The target is the aminotransferase class I/class II domain-containing protein from Perkinsus.

Target sequence: MQRTWKLTVEWRSFITDGLKHINFPGVYGEAWSSWIWIDTGSEDLAEAIVGECKAAGVPIRWGKFGYCMPTYVRLGVRKPSSAKVLINTIDRVVEEHRCASQ

Starting nanobody sequence: QVQLQESGGGLVQAGGSLRLSCAASGSISNIIFAGWYRQAPGKEREFVAAIPTERLTRYADSVKGRFTISRDNAKNTVYLQMNSLKPEDTAVYYCAVELSSSPDVLYWGQGTQVTVSS

The two are predicted to dock like this:
């Protein structure tokens, strides 16, 4: 009974810890939430992250459509095996984007 | 079965205030996103304000500083405080919510008319 709630907190922390070094402008949501809202700081970056995560088999939600938050993405909390793919994809896309912006 | 009911609309003079409410009924789960949208005659529906978490709010530039979105999770209700209203704020206002029981699904209200006269 309590196991699912505690597992969500653990899986969430795995994701947020893995993304911490990126220093996104904002990462939001309660510690027990199955959802993480991320302000990527740029509509172009948000679009790139969503597209590459979809291509990598770990789709996430762009905040542009329906929510009208075009610089934001929303991550569903997931098990570490999928989360590693998600984290690595996001890290790569952000590095490429920031290098191109220099 | 989730139903949304907007209330608080009406006719107000320019410079006036209104407070819109959007109450979710039939829901037993938490709100994980809420927003207000508006549609004026002959125009597409446009974003007004959102409160995806209790500590994150966003506003359209045209309403920033005049409108305040808030929510009361105990009542499953979302509010839009509208101050310093202008004739260009005239529209049907819709609330939209997403619930933890139905992720990626936005439920929409029927809308409430706000009319701001000069």
């Amino acid at each position: 009974m309590q196991r699912t709630w505690k597992l969500t907190v653990e899986w969430r922390s795995f994701i947020t810890d893995g993304l911490k070094h990126i220093n996104f402008p904002g990462v939001y949501g309660e510690a027990w939430s199955s959802w993480i809202w991320i302000d990527t700081g740029s509509e172009d970056l948000a679009e790139a992250i969503v597209g590459e995560c979809k291509a990598a088999g770990v789709p996430i939600r762009w905040g542009k459509f329906g929510y009208c938050m075009p610089t934001y993405v929303r991550l569903g909390v997931r098990k570490p095996s999928s989360a590693k793919v998600l984290i690595n994809t996001i890290d790569r896309v952000v590095e490429e984007h920031r290098c191109a912006s220099q | 079965q989730v139903q949304l009911q907007e209330s608080g609309g009406g006719l107000v003079q320019a410079g006036g205030s209104l407070r819109l409410s959007c109450a979710a009924s039939g829901s037993i789960s938490n709100i994980i996103f809420a927003g207000w949208y508006r549609q004026a005659p002959g125009k597409e529906r446009e974003f007004v304000a959102a409160i995806p978490t209790e500590r994150l709010t966003r506003y359209a530039d045209s309403v920033k500083g005049r409108f305040t979105i808030s929510r009361d999770n105990a009542k499953n209700t979302v509010y839009l405080q509208m101050n310093s209203l202008k004739p260009e704020d005239t529209a049907v206002y819709y609330c939209a919510v997403e619930l933890s029981s139905s992720p990626d699904v936005l439920y929409w209200g029927q809308g409430t008319q706000v009319t701001v006269s000069s």

All structures and effects on binding described here come from computer modelling rather than measurement.

## Step 1: F33W and E98L

The binder's F33 and E98 both touch target Y67, and E98 also hydrogen-bonds to it and forms a salt bridge with target R74. What do F33W and E98L do together?

Computed binding goes down, and no reliable pose emerges. Leucine cannot keep glutamate's polar bonds, though the bulkier tryptophan may also matter. The starting design remains the parent sequence.

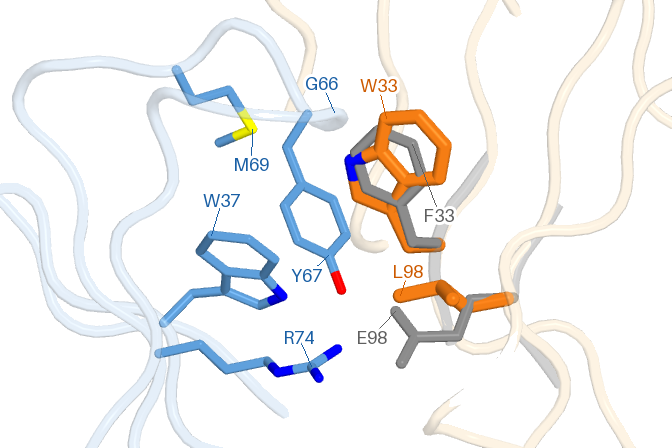
F33W and E98L overlaid on the earlier pose near target Y67 and R74, with old side chains gray, new ones orange and target residues blue. Only one of the repeated predictions is pictured each time, with dashes for its possible hydrogen bonds; the text goes by what most predictions agree on, which may be fewer bonds.

## Step 2: R58V and E98L

Binder R58 lies against target M69 and Y72. What if R58V accompanies E98L, which again removes a partner of target Y67 and R74?

The pair ranks lower and is dropped. Its placement is uncertain, and the lost acid is a suspect shared with step 1.

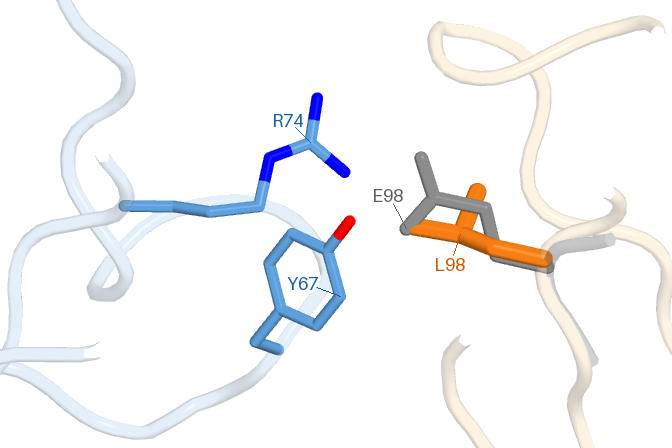
E98L beside target Y67 and R74.

## Step 3: F33R and L56H

Binder F33 rests on target Y67, and L56 on target Y28 and Y72. How do the more polar F33R and L56H fare?

The predicted effect is negative, with no dependable structure. Arginine might be repelled by target R74, or histidine might suit the aromatic patch poorly.

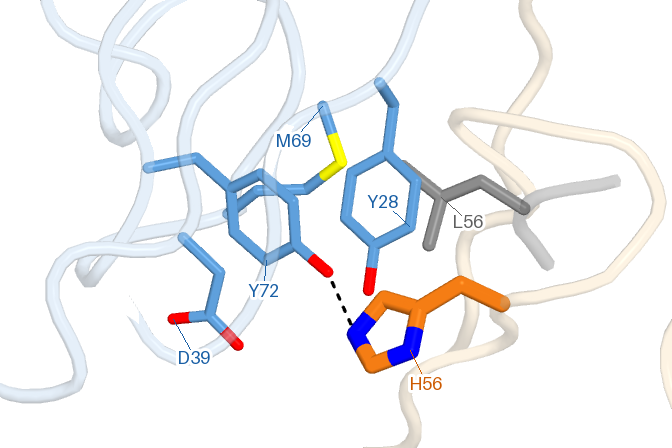
L56H among target Y28, M69 and Y72.

## Step 4: F33I

What happens when F33I alone replaces the binder's ring against target Y67?

The substitution is predicted to be harmful. The pose is unresolved, but isoleucine branches close to the backbone and may fit awkwardly.

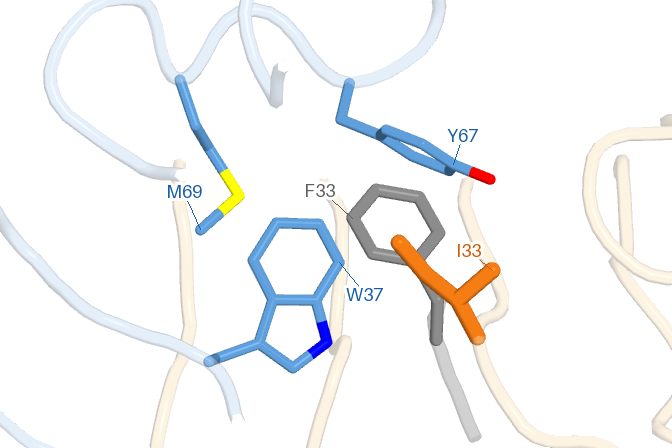
F33I near target W37, Y67 and M69.

## Step 5: P52V

Binder P52 sits against target W37 and M69. How does P52V compare?

It ranks lower, leaving the parent sequence unchanged. No trustworthy contacts are available, but a hydrophobic side chain alone seems insufficient here.

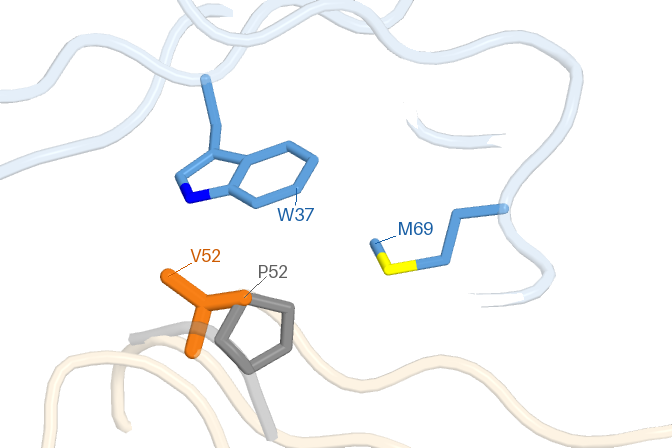
P52V beside target W37 and M69.

## Step 6: N30S and R58N

Binder N30 has no lasting target contact, while R58 touches target M69 and Y72. What follows from N30S with R58N?

Computed binding goes up, and this becomes the parent sequence. S30 stays uninvolved and N58 keeps the M69 contact. Binder T53 and L56 now reach target W37, and L56 also meets M69. A shorter residue at 58 may let the loop settle closer, although neither substitution is tested alone.

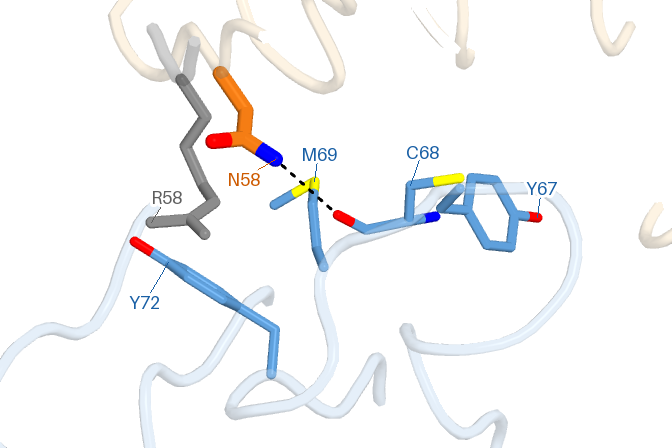
R58N near target Y67, C68, M69 and Y72.

## Step 7: F33L and P52L

Binder F33 contacts target Y67, and P52 contacts target W37 and M69. What do two leucines, F33L and P52L, make of these sites?

The pair is predicted to be helpful and is carried forward. Both leucines keep those contacts, binder F47 gains one with Y67, and binder N58 hydrogen-bonds to the Y67 backbone. Binder T53 loses W37, and binder R55 loses a salt bridge to target E30. A closer fit around Y67 may outweigh these losses.

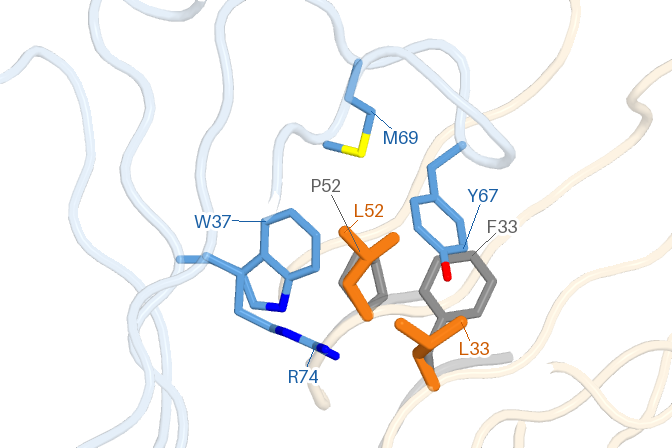
F33L and P52L with target W37, Y67 and M69.

## Step 8: L33Y and N58R

Binder L33 touches target Y67, while N58 touches target M69 and bonds to the backbone of Y67 and C68. What comes of L33Y with the reversion N58R?

Computed binding drops sharply, without a credible pose. Arginine probably forfeits the backbone bonds, and tyrosine may add crowding.

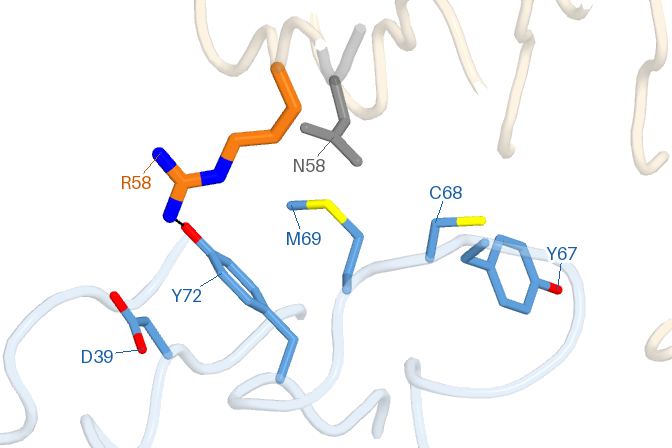
N58R beside target Y67, C68 and M69.

## Step 9: E54S

Binder E54 only grazes target E30, another acid. What does removing its charge through E54S do?

The design ranks lower and is set aside. S54 gains a hydrogen bond to E30, so the contacts do not explain the result.

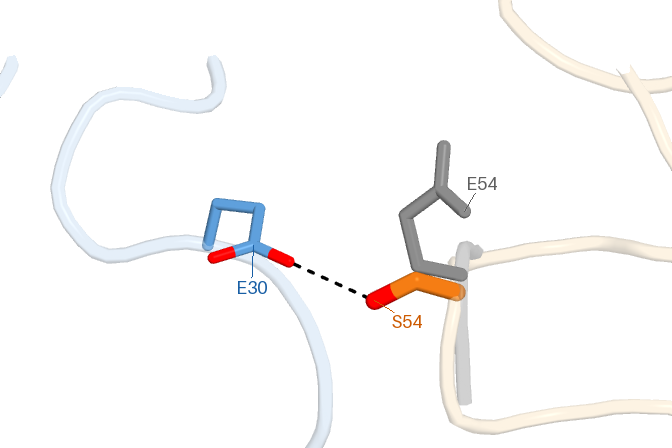
E54S next to target E30.

## Step 10: T53M and L56F

Binder T53 brushes target Y28, G29 and W37, and L56 nestles among target Y28, W37, M69 and Y72. How do the larger T53M and L56F perform?

The predicted effect is strongly negative. With the complex poorly defined, overfilling this patch is only a plausible guess.

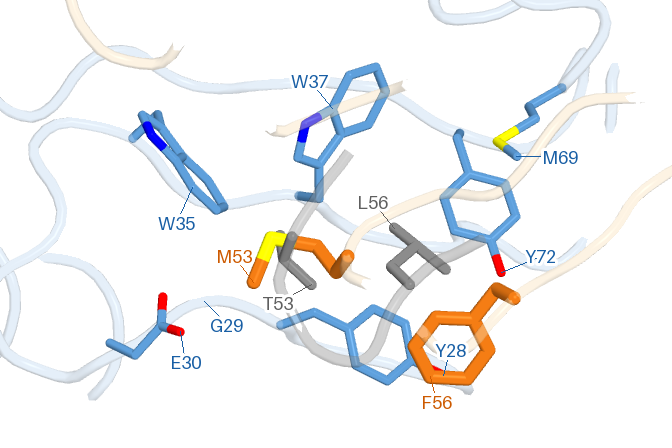
T53M and L56F near target Y28, W37, M69 and Y72.

## Step 11: L33Y and E98R

Binder L33 touches target Y67, and E98 bonds to target Y67 and R74. What about L33Y with the charge reversal E98R?

This variant ranks far lower and cannot be placed reliably. An arginine facing R74 would likely be repelled, but tyrosine may share the blame.

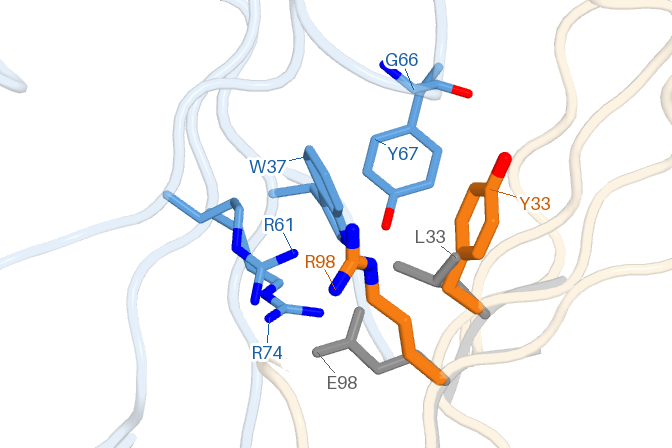
L33Y and E98R overlaid on the earlier pose near target R61, Y67 and R74.

## Step 12: L52V and L56Y

Binder L52 and L56 both cover target W37 and M69, with L56 extending to Y28 and Y72. What if L52V shrinks one while L56Y enlarges the other?

The combination is predicted to be very harmful. No clear pose results, though leucine's shape may matter at either site.

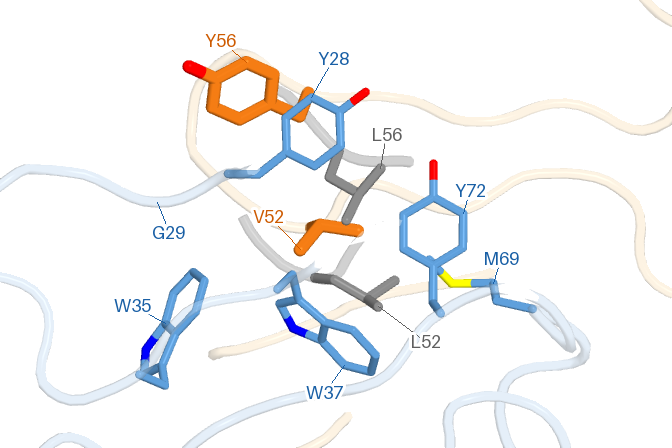
L52V and L56Y among target Y28, W37, M69 and Y72.

## Step 13: L33V and L56K

Binder L33 meets target Y67, and L56 meets target Y28, W37, M69 and Y72. Where do L33V and L56K lead?

Computed binding goes down. V33 touches both W37 and Y67, while K56 loses W37, keeps its other neighbours and hydrogen-bonds to Y72. Placing a charge in this hydrophobic patch may cost more than the bond returns, though valine's part is unknown.

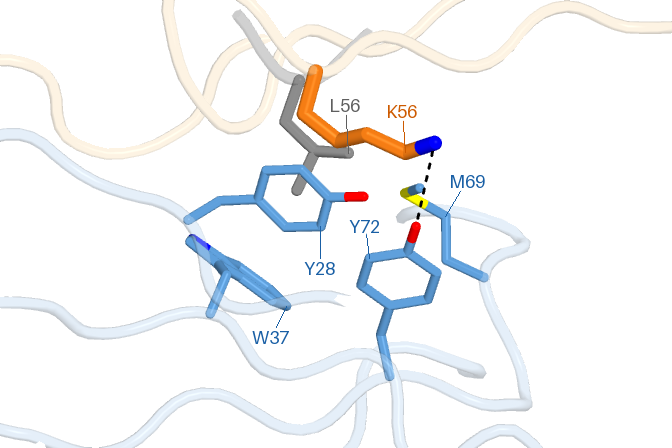
L56K with target Y28, W37, M69 and Y72.

## Step 14: L56I and P103E

Binder L56 occupies that same patch, and P103 leans on target W35. What is the effect of L56I with P103E?

The design ranks much lower, so the parent sequence from step 7 stands. The pose is uncertain; altered branching at 56 or a charge against W35 could be responsible.

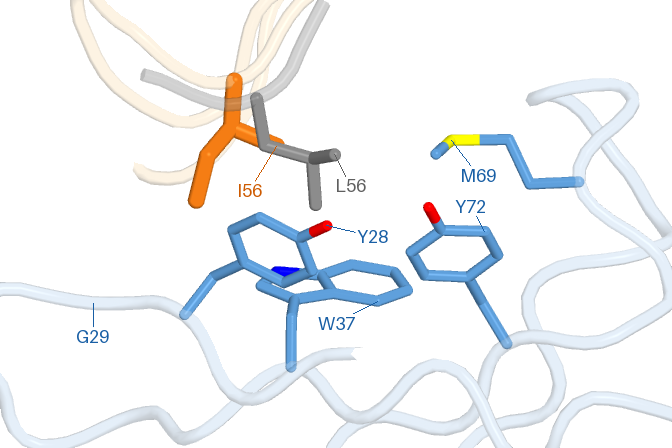
L56I overlaid on the earlier pose near target Y28, W37, M69 and Y72.

## Step 15: L33D

Binder L33 makes a nonpolar contact with target Y67. What happens when L33D puts a small acid there?

Computed binding goes up greatly, and the substitution is kept. D33 still touches Y67, adds hydrogen bonds to it and forms a salt bridge with target R74. Binder I32 gains contact with R74, and binder A34 and A50 with Y67, while binder D104 loses its bridge to target R61. Pairing with R74, which none of the earlier residues at 33 could offer, likely explains the gain.

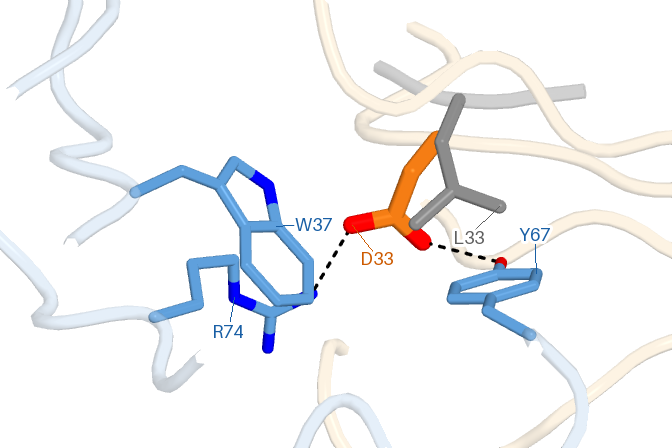
L33D beside target W37, Y67 and R74.

## Step 16: T53L and L106P

Binder T53 now touches target Y28, while L106 skims target Y67. How do T53L and L106P change things?

The predicted effect is positive, and both join the parent sequence. L53 lies against target W37, and P106 makes no persistent contact. Binder D33 shifts its hydrogen bonding from Y67 to W37, and E98 gains a bond to Y67. Binder A34 and P103 lose backbone bonds to target Y67 and R74, respectively. Better coverage of W37 may be the reason, though proline could also reshape its loop.

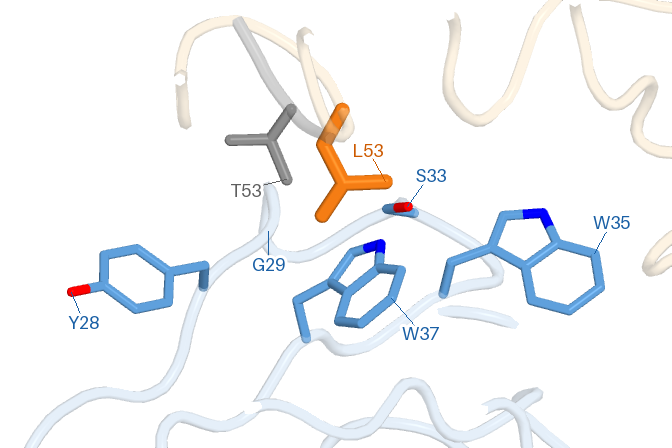
T53L near target Y28, W35 and W37.

## Step 17: D104S

In this parent sequence, binder D104 forms salt bridges with both target R61 and R74. What does D104S do?

It is predicted to be harmless, ranking about the same, and is not adopted. S104 hydrogen-bonds to R74, while binder S100 loses its bond to target W35. The binder's D33 and E98 may already supply enough negative charge.

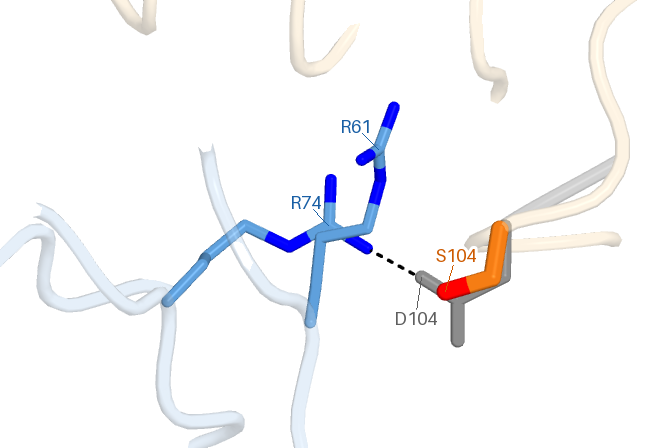
D104S with target R61 and R74.

## Step 18: D33Y and D104G

Binder D33 engages target W37, Y67 and R74, and D104 pairs with target R61 and R74. What results from D33Y with D104G?

Computed binding falls steeply, leaving no convincing pose. Since step 17 tolerates losing the charge at 104, D33Y is the likelier cause, although glycine could loosen its loop.

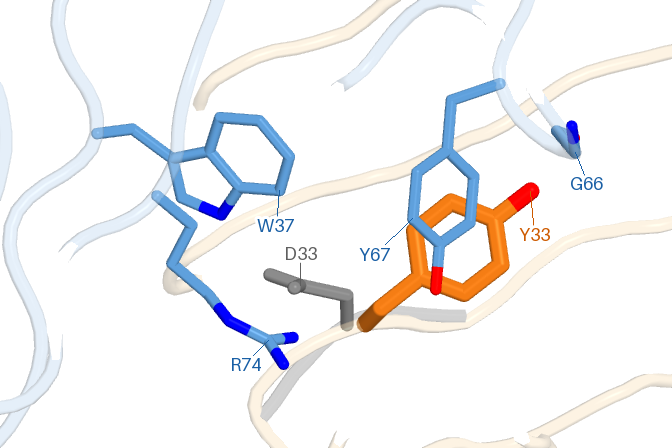
D33Y overlaid on the earlier pose near target W37, Y67 and R74.

## What the predictions favor

The best design comes from step 16 and ranks far higher than the start. It carries N30S, F33D, P52L, T53L, R58N and L106P.

Final sequence: QVQLQESGGGLVQAGGSLRLSCAASGSISSIIDAGWYRQAPGKEREFVAAILLERLTNYADSVKGRFTISRDNAKNTVYLQMNSLKPEDTAVYYCAVELSSSPDVPYWGQGTQVTVSS

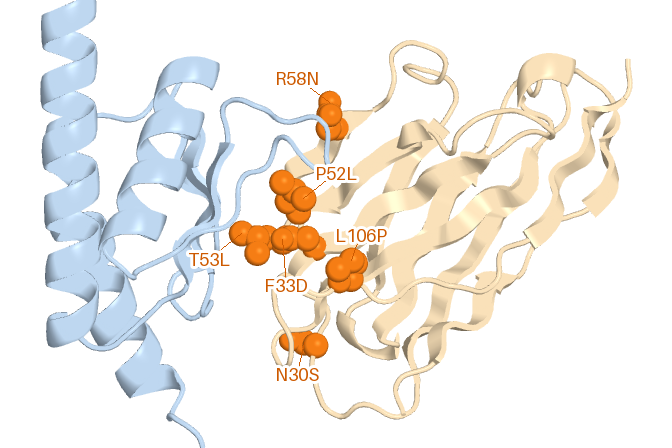
The whole final complex, with the target pale blue, the binder pale orange and the changed side chains as orange spheres.

The predictions favor acids facing the target's arginines. Aspartate at binder position 33, reaching target R74 beside W37 and Y67, has the clearest support. Binder E98 bridges target R61 and R74 and seems worth keeping, although it is never changed alone. The acid at 104 appears optional.

They also favor leucines at binder positions 52, 53 and 56, together covering target Y28, W37, M69 and Y72, and asparagine at 58 to bond with the target backbone. Most of this evidence comes from paired substitutions. Binder Y37, F47 and A50 hold the target loop from G66 to C68, while binder I32, S100 and P103 meet target W35.

Designs rank lower with isoleucine at 33, valine at 52 or serine at 54, each tested alone. More tentatively, the predictions argue against tyrosine at 33, replacing the leucine at 56, and removing or reversing the charge at 98.